An aspartate, set in a glycine-rich loop beside a partly hydrophobic helix, marks the site considered here on a DUF3168 domain-containing protein from Halomonadaceae. The binder is a nanobody of 112 residues. Every verdict on binding comes from a computed assessment of the interface, and the structures are likewise predicted rather than measured.

Target sequence: MLNLLNTVKGHLDQGGLFDGWSVVFYRWYDDDTAADAPPTVLIRPDGGGTSDQYGQRPDVVIAAMGAVNDPVTPGDLMQAVKLYLLEHFSAPQIVNFEILGDVAGPMMSANGRPVYQLNVRCWTENL

Starting nanobody: EVQLVESGGGLVQAGGSLRLSCVASGITSDDKSQAWYRQPPGNERDWVATIYFAYRNQADSVKGRFTVSRDNAKNTLYLQMNSLEPEDTATYYCWDSSNKIWGQGTLVTVSS

Predicted structure:
Amino acid sequence: MLNLLNTVKGHLDQGGLFDGWSVVFYRWYDDDTAADAPPTVLIRPDGGGTSDQYGQRPDVVIAAMGAVNDPVTPGDLMQAVKLYLLEHFSAPQIVNFEILGDVAGPMMSANGRPVYQLNVRCWTENL
Amino acid sequence: EVQLVESGGGLVQAGGSLRLSCVASGITSDDKSQAWYRQPPGNERDWVATIYFAYRNQADSVKGRFTVSRDNAKNTLYLQMNSLEPEDTATYYCWDSSNKIWGQGTLVTVSS
């Protein structure tokens, strides 16, 4: 799982999309959710990933928590992530990225920060 | 072959404005992830701003003062720099993430 999350991050980093963002794995940490904390991206497994007789199809959540009073930047980032994965649909050990639904948000954190998320299915070759 | 050429640098007084241009040759009109970086004298290259489709972001040190934009018809990336400070003195480079290429750079000097 950590190799998958690093592969997803590395792929999106090649597009420069995470310039100016902190990136964390698995969960929001307390310091990342504070009202004055820097803009942060979370990449985590979604517990509903699928498997079949031909391989695994793990689902990943990519989410952006923006600054208080800036709902535009994190929303536009998550749309850009969607478009980048559609254009650059494969990565090392991932034969295809499948967008599940669309960008969801804004959701507001307890500290009033806007959050947007995207669900992605990663079609893997037995990572 | 893809090339990036920056222009618009020069000497400006603090509080002044400049607009940098980066013309791409050999790149299609499709939207690409492009960025501005700067290298202050004697320092490492720092990220300034990124543009991809509607997404734009700037480094905290330049937010509210610098604006990144793009004219896809002209294959040109822009950096509008307002309220310039001596700390903004650097060589400014454009970067294309899709092709992994840098421009040659344009020098901006902000005098106090």

Numbering runs sequentially along each chain, without an antibody scheme. In the starting model, binder Tyr37 and Thr50 hydrogen-bond to that aspartate, target Asp19, while binder Asn57 bonds to its backbone and binder Trp47 lies against it. Binder Ser33 in CDR1 and Ser97 in CDR3 meet target Gly15. The binder's CDR2 presents Tyr52, Phe53 and Tyr55 to the helix. Each mutant is made from the best design so far, called the working design, and is compared with it.

The predicted outcome of p.Ala54Lys/p.Asn57Tyr for engagement of the target is a large loss. Binder Ala54 only grazes target Asp76, whereas binder Asn57 bonds to the backbone of target Asp19. The mutant cannot be placed reliably, so its contacts are unknown. Either larger side chain could crowd the interface.

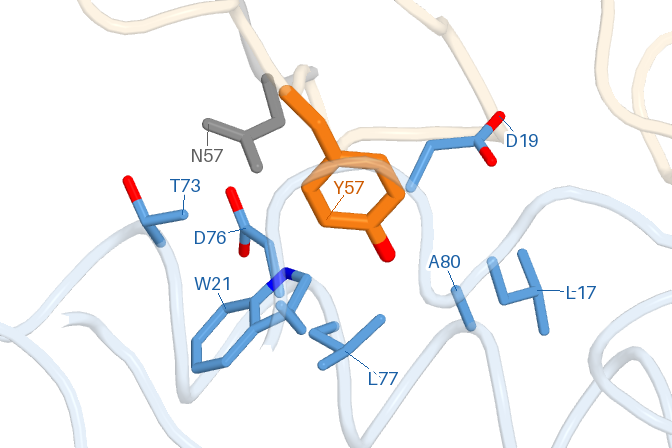
p.Asn57Tyr overlaid on the earlier pose, with the old side chain gray, the new one orange and target residues, including Asp19 and Trp21, blue. Each close-up shows one of several predicted models, with close polar atoms joined by dashes; the text follows the consensus of the predictions, so the two can differ.

Within the binder, p.Ser98Asp increases the predicted affinity for the target. The CDR3 serine has no stable contact, and the aspartate lies near target Glu87. Like charges should repel, so the contacts do not explain the gain. The mutation enters the working design.

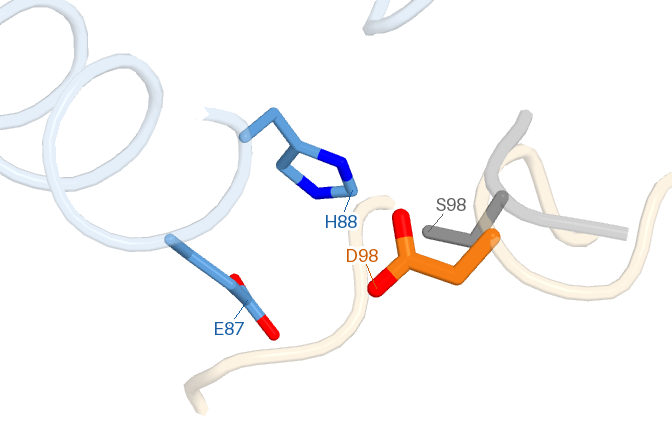
p.Ser98Asp with target Glu87 and His88.

p.Tyr52Phe/p.Tyr55Ile makes modelled binding much weaker. Binder Tyr52 rests on target Leu17, Ala80 and Tyr84 and hydrogen-bonds to Glu87. Binder Tyr55 covers target Asp76, Leu77 and Ala80 and bonds to Trp21. The mutant lacks both hydroxyls and one ring and finds no dependable orientation, but the share of each mutation is unknown.

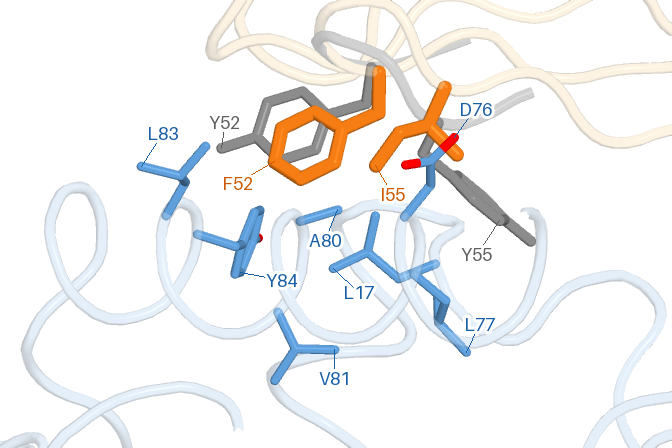
p.Tyr52Phe/p.Tyr55Ile overlaid on the earlier pose near target Leu17, Ala80 and Tyr84.

Note that p.Tyr55Phe/p.Lys100Ser is expected to weaken the complex greatly. No trustworthy arrangement emerges. Since binder Lys100 merely brushes target Gln14, suspicion falls on position 55, where phenylalanine keeps the ring but lacks a hydroxyl to offer target Trp21. The paired mutation leaves this an inference.

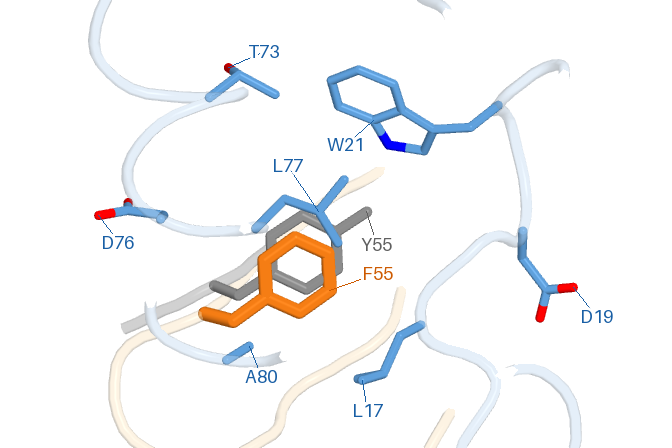
p.Tyr55Phe with target Trp21, Asp76, Leu77 and Ala80.

Against this target, p.Thr50Ala/p.Ala54Gly is computed to be strongly unfavorable. In the working design, binder Thr50 only skims target Gly16 and Asp19, as binder Ala54 does target Asp76. Such light contacts hardly explain why the mutant's placement becomes uncertain, although glycine may loosen CDR2.

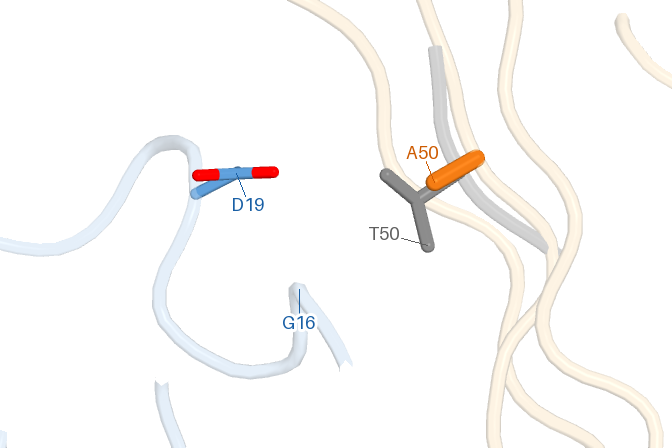
p.Thr50Ala overlaid on the earlier pose near target Gly16 and Asp19.

For the p.Ser33Asp/p.Phe53Met mutant, predicted affinity declines sharply. Binder Ser33 fits against target Gly15 and bonds to its backbone, while binder Phe53 leans on target Leu83. The new contacts cannot be assigned. A carboxylate may suit that close approach poorly, and flexible methionine may be a poor substitute for a flat ring.

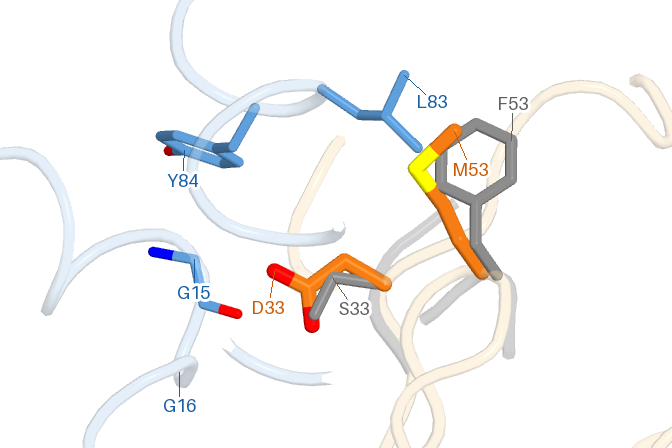
p.Ser33Asp/p.Phe53Met overlaid on the earlier pose near target Gly15 and Leu83.

The predicted outcome of p.Tyr52Val/p.Phe53Tyr is an improvement. Binder Val52 retains only the contact with target Leu17. Binder Tyr53 takes over the rest, spanning target Ala80, Leu83 and Tyr84 and hydrogen-bonding to Glu87, and binder Thr50 regains its bond to target Asp19. One ring now appears to do the work of two, which may let CDR2 settle more comfortably. Both mutations are carried forward, with the credit belonging to the pair.

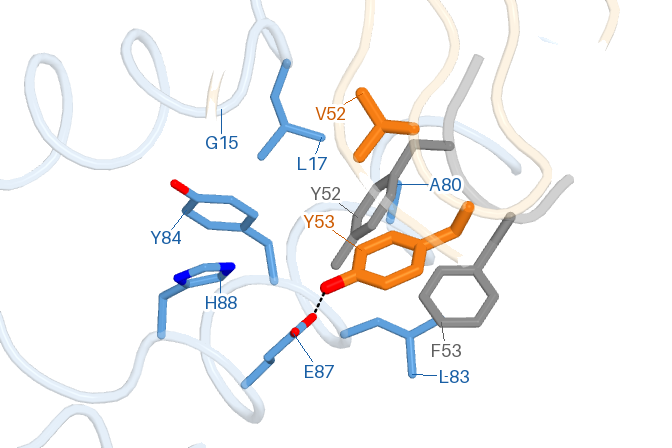
p.Tyr52Val/p.Phe53Tyr with target Leu17, Ala80, Leu83, Tyr84 and Glu87.

Within the binder, p.Thr50Trp greatly decreases the computed affinity. The threonine nestles against target Gly16 and Asp19 and hydrogen-bonds to the latter. With tryptophan, no convincing complex is found. The indole is probably too large for this space, and the hydroxyl is lost as well.

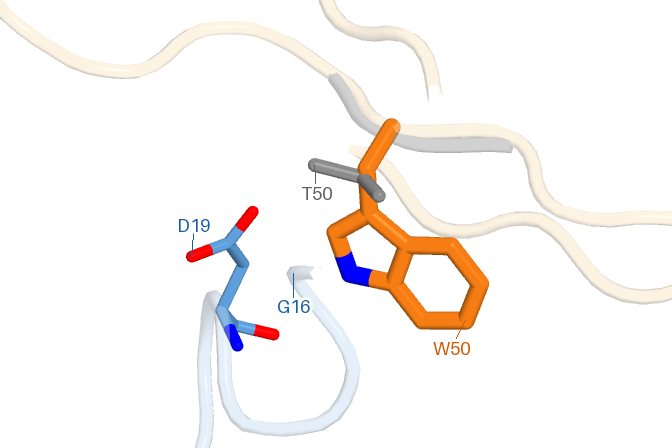
p.Thr50Trp overlaid on the earlier pose near target Gly16 and Asp19.

p.Asn57Pro makes predicted binding far weaker. The asparagine bonds to the backbone of target Asp19, whereas the proline mutant has no well-defined position on the target. Proline cannot donate a hydrogen bond and also restricts the main chain, and either property could be responsible.

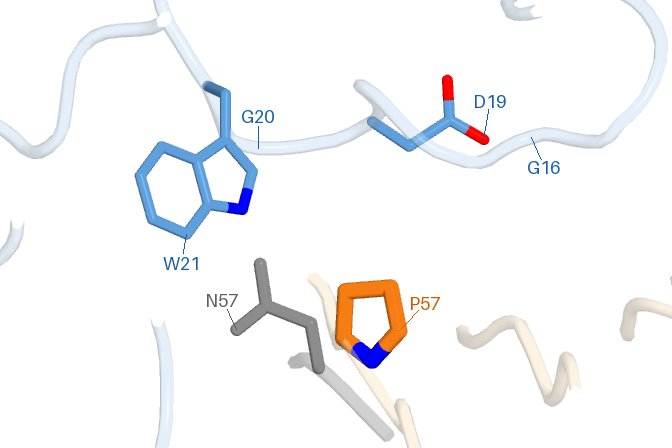
p.Asn57Pro with target Asp19, Gly20 and Trp21.

p.Tyr53Val/p.Asn57Met is expected to weaken the complex severely. Valine is probably too short to replace binder Tyr53 along the target helix, and methionine lacks the amide that binder Asn57 offers target Asp19. With both parts of the interface altered, the model settles on no reliable geometry.

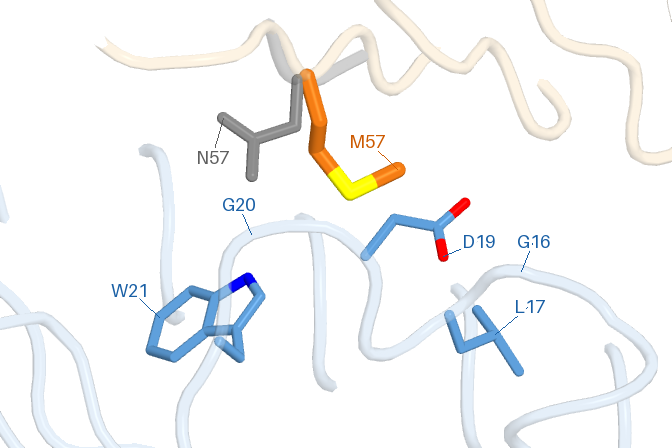
p.Asn57Met overlaid on the earlier pose near target Asp19, Gly20 and Trp21.

Against the target, p.Tyr53Leu/p.Tyr55Asn is predicted to be highly unfavorable. The two binder tyrosines flank target Ala80 and bond to target Glu87 and Trp21, respectively. How their replacements would sit is unresolved. Leucine is hydrophobic and asparagine polar, but neither combines a broad face with a distant hydroxyl, which may be what the helix requires.

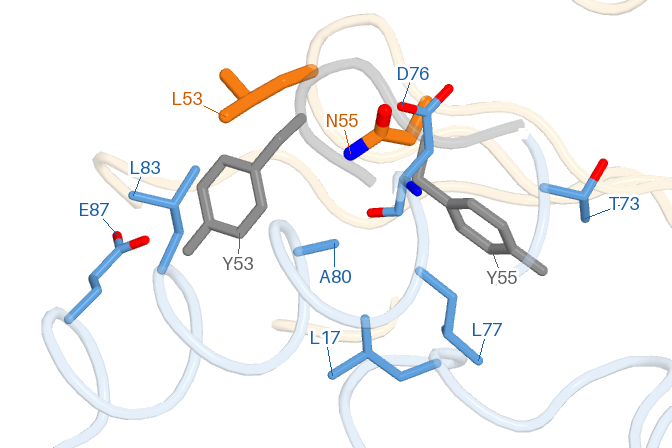
p.Tyr53Leu/p.Tyr55Asn overlaid on the earlier pose near target Leu77, Ala80 and Leu83.

For the p.Ser29Thr mutant, predicted affinity holds roughly steady. Neither residue at this CDR1 position makes lasting contact with the target, so the added methyl group presumably has nothing to engage. The working design keeps serine.

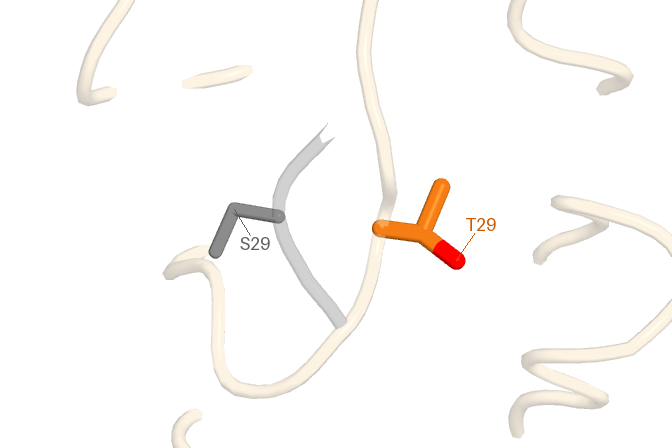
p.Ser29Thr with the old binder overlaid on the new pose and no target residue near enough to draw.

The computed outcome of p.Tyr53Arg/p.Asp98Asn is a loss. Binder Arg53 still touches target Leu83 and forms a salt bridge with Glu87, but gives up the tyrosine's packing against target Ala80 and Tyr84. Binder position 98 loses a faint contact with target His88, and binder Asp31 now approaches the like-charged target Glu87. The salt bridge apparently does not repay these costs.

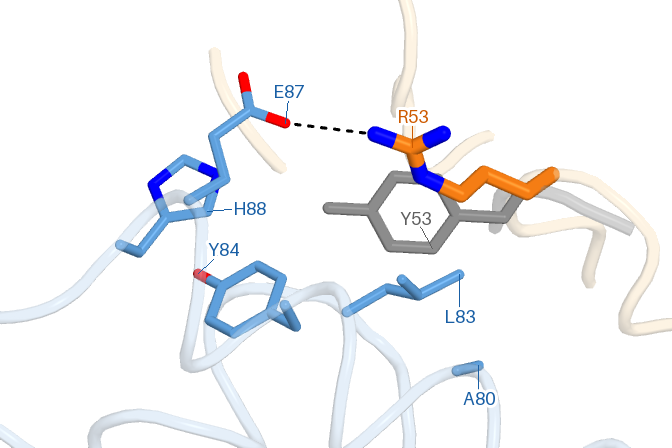
p.Tyr53Arg with target Ala80, Leu83, Tyr84 and Glu87.

Within the binder, p.Tyr53Glu sharply decreases the modelled affinity. Of the tyrosine's contacts, only a glancing touch on target Leu83 remains, and binder Tyr55 also loses its hold on target Ala80. A carboxylate seems ill suited to a hydrophobic patch bordered by target Glu87.

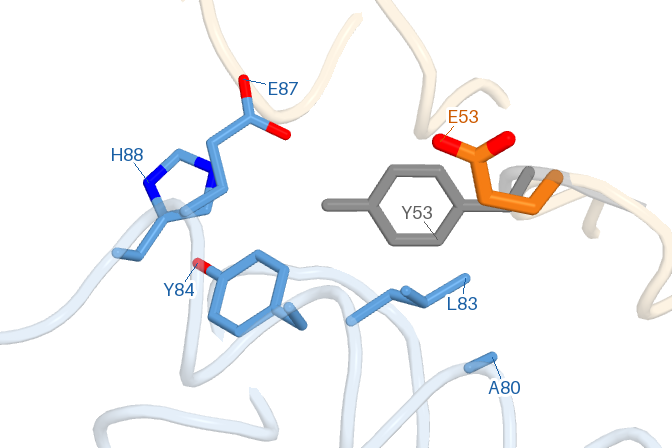
p.Tyr53Glu with target Ala80, Leu83, Tyr84 and Glu87.

p.Tyr53Arg alone makes predicted binding much weaker. Arginine again reaches target Leu83 and pairs with Glu87 while forfeiting Ala80 and Tyr84, which suggests that ring packing matters more here than complementary charge. The loss was milder alongside p.Asp98Asn, so the value of binder Asp98 may depend on context.

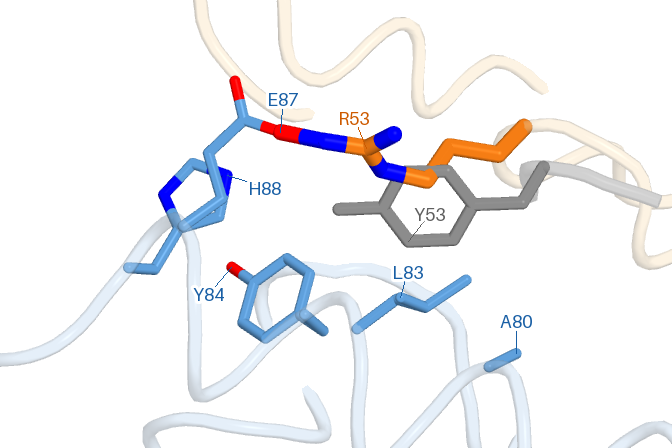
p.Tyr53Arg with target Leu83, Tyr84, Glu87 and His88.

Note that p.Gln58Tyr/p.Ser97Tyr is expected to strengthen the complex. Binder Ser97 at this stage bonds to the backbone of target Gln14. Tyrosine instead lies across target Gln14, Gly15 and Gly16 and hydrogen-bonds to Asp19. Glycines leave the backbone exposed, offering a flat surface for a ring. Binder position 58 has no steady contact before or after, so Tyr97 is the likelier contributor, though it is not tested alone. Both mutations join the working design.

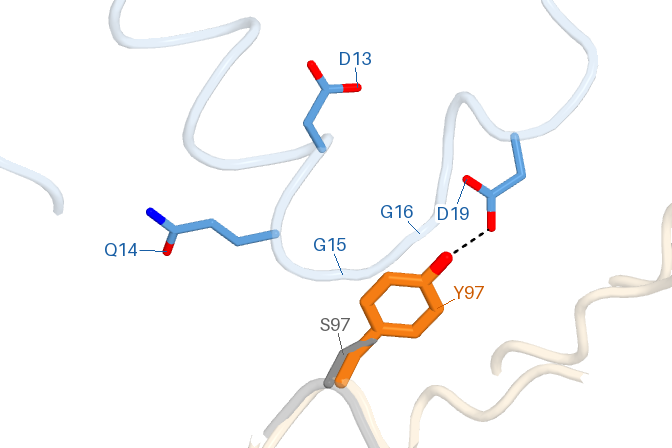
p.Ser97Tyr with target Gln14, Gly15, Gly16 and Asp19.

Against the target, p.Ser33Tyr is computed to be unfavorable. The tyrosine reaches target Tyr84 and His88 and bonds to Glu87, but abandons the serine's packing and backbone hydrogen bond at target Gly15. The close fit to that glycine appears to be worth more than the new contacts.

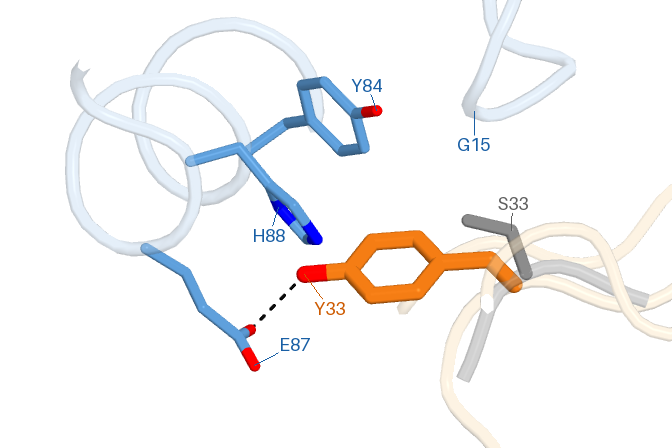
p.Ser33Tyr with target Gly15, Tyr84, Glu87 and His88.

For the p.Tyr53Leu/p.Asn57Phe mutant, expected affinity declines steeply, and no credible binding mode remains. Neither new side chain can reproduce the hydrogen bonds from binder Tyr53 to target Glu87 and from binder Asn57 to the backbone of target Asp19. Hydrophobicity alone seems insufficient at one or both positions.

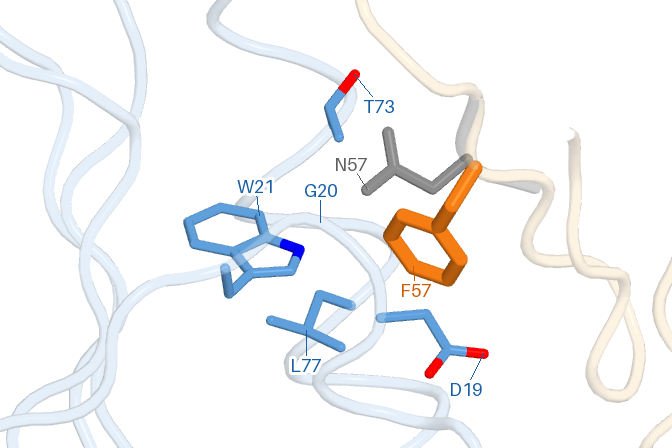
p.Asn57Phe overlaid on the earlier pose near target Asp19, Gly20 and Trp21.

The predicted outcome of p.Val52Thr/p.Tyr97Ser is a loss. Binder Thr52 preserves the valine's contact with target Leu17 and adds a bond to the backbone of Gly15. Binder Ser97, however, only grazes target Gln14 and Gly16 and no longer bonds to Asp19. Removal of the ring is the more plausible cause, although a polar group beside target Leu17 could also carry a cost.

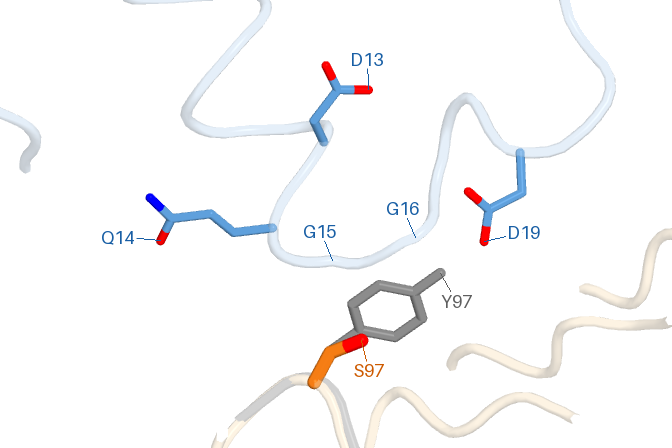
p.Tyr97Ser with target Gln14, Gly15, Gly16 and Asp19.

The best design overall carries p.Tyr52Val/p.Phe53Tyr/p.Gln58Tyr/p.Ser97Tyr/p.Ser98Asp. It is predicted to bind far better than the starting nanobody, and its interface is modelled with confidence.

Final nanobody: EVQLVESGGGLVQAGGSLRLSCVASGITSDDKSQAWYRQPPGNERDWVATIVYAYRNYADSVKGRFTVSRDNAKNTLYLQMNSLEPEDTATYYCWDYDNKIWGQGTLVTVSS

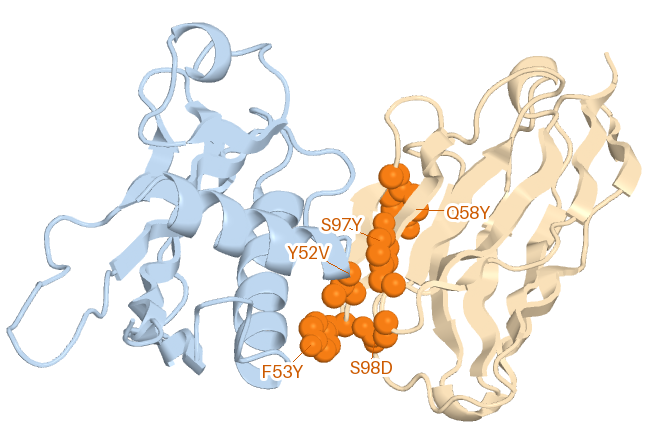
The whole final complex, with the target pale blue, the binder pale orange and side chains that differ from the start as orange spheres.

The predictions favor a binder that holds the target's loop and neighboring helix together. Along the helix, they favor tyrosines at binder positions 53 and 55, whose rings cover the surface around target Ala80 and whose hydroxyls can reach target Glu87 and Trp21. With binder Tyr53 in place, a compact valine at position 52 suffices to meet target Leu17.

Around target Asp19, they favor neutral hydrogen-bonding side chains on the binder: threonine at 50, asparagine at 57 and, probably, tyrosine at 97. A small serine at binder position 33 suits the close approach to target Gly15. Binder Trp47 lies against target Asp19 and Gly20 but is never varied, and binder Tyr58 and Asp98 are retained without a contact that explains their value.

The changes to avoid, according to the same predictions, are bulky rings at binder positions 33 and 50, a charge of either sign at 53, and proline at 57. Every other replacement of binder Tyr55 or Asn57 also accompanies a large predicted loss, although always with a second mutation present.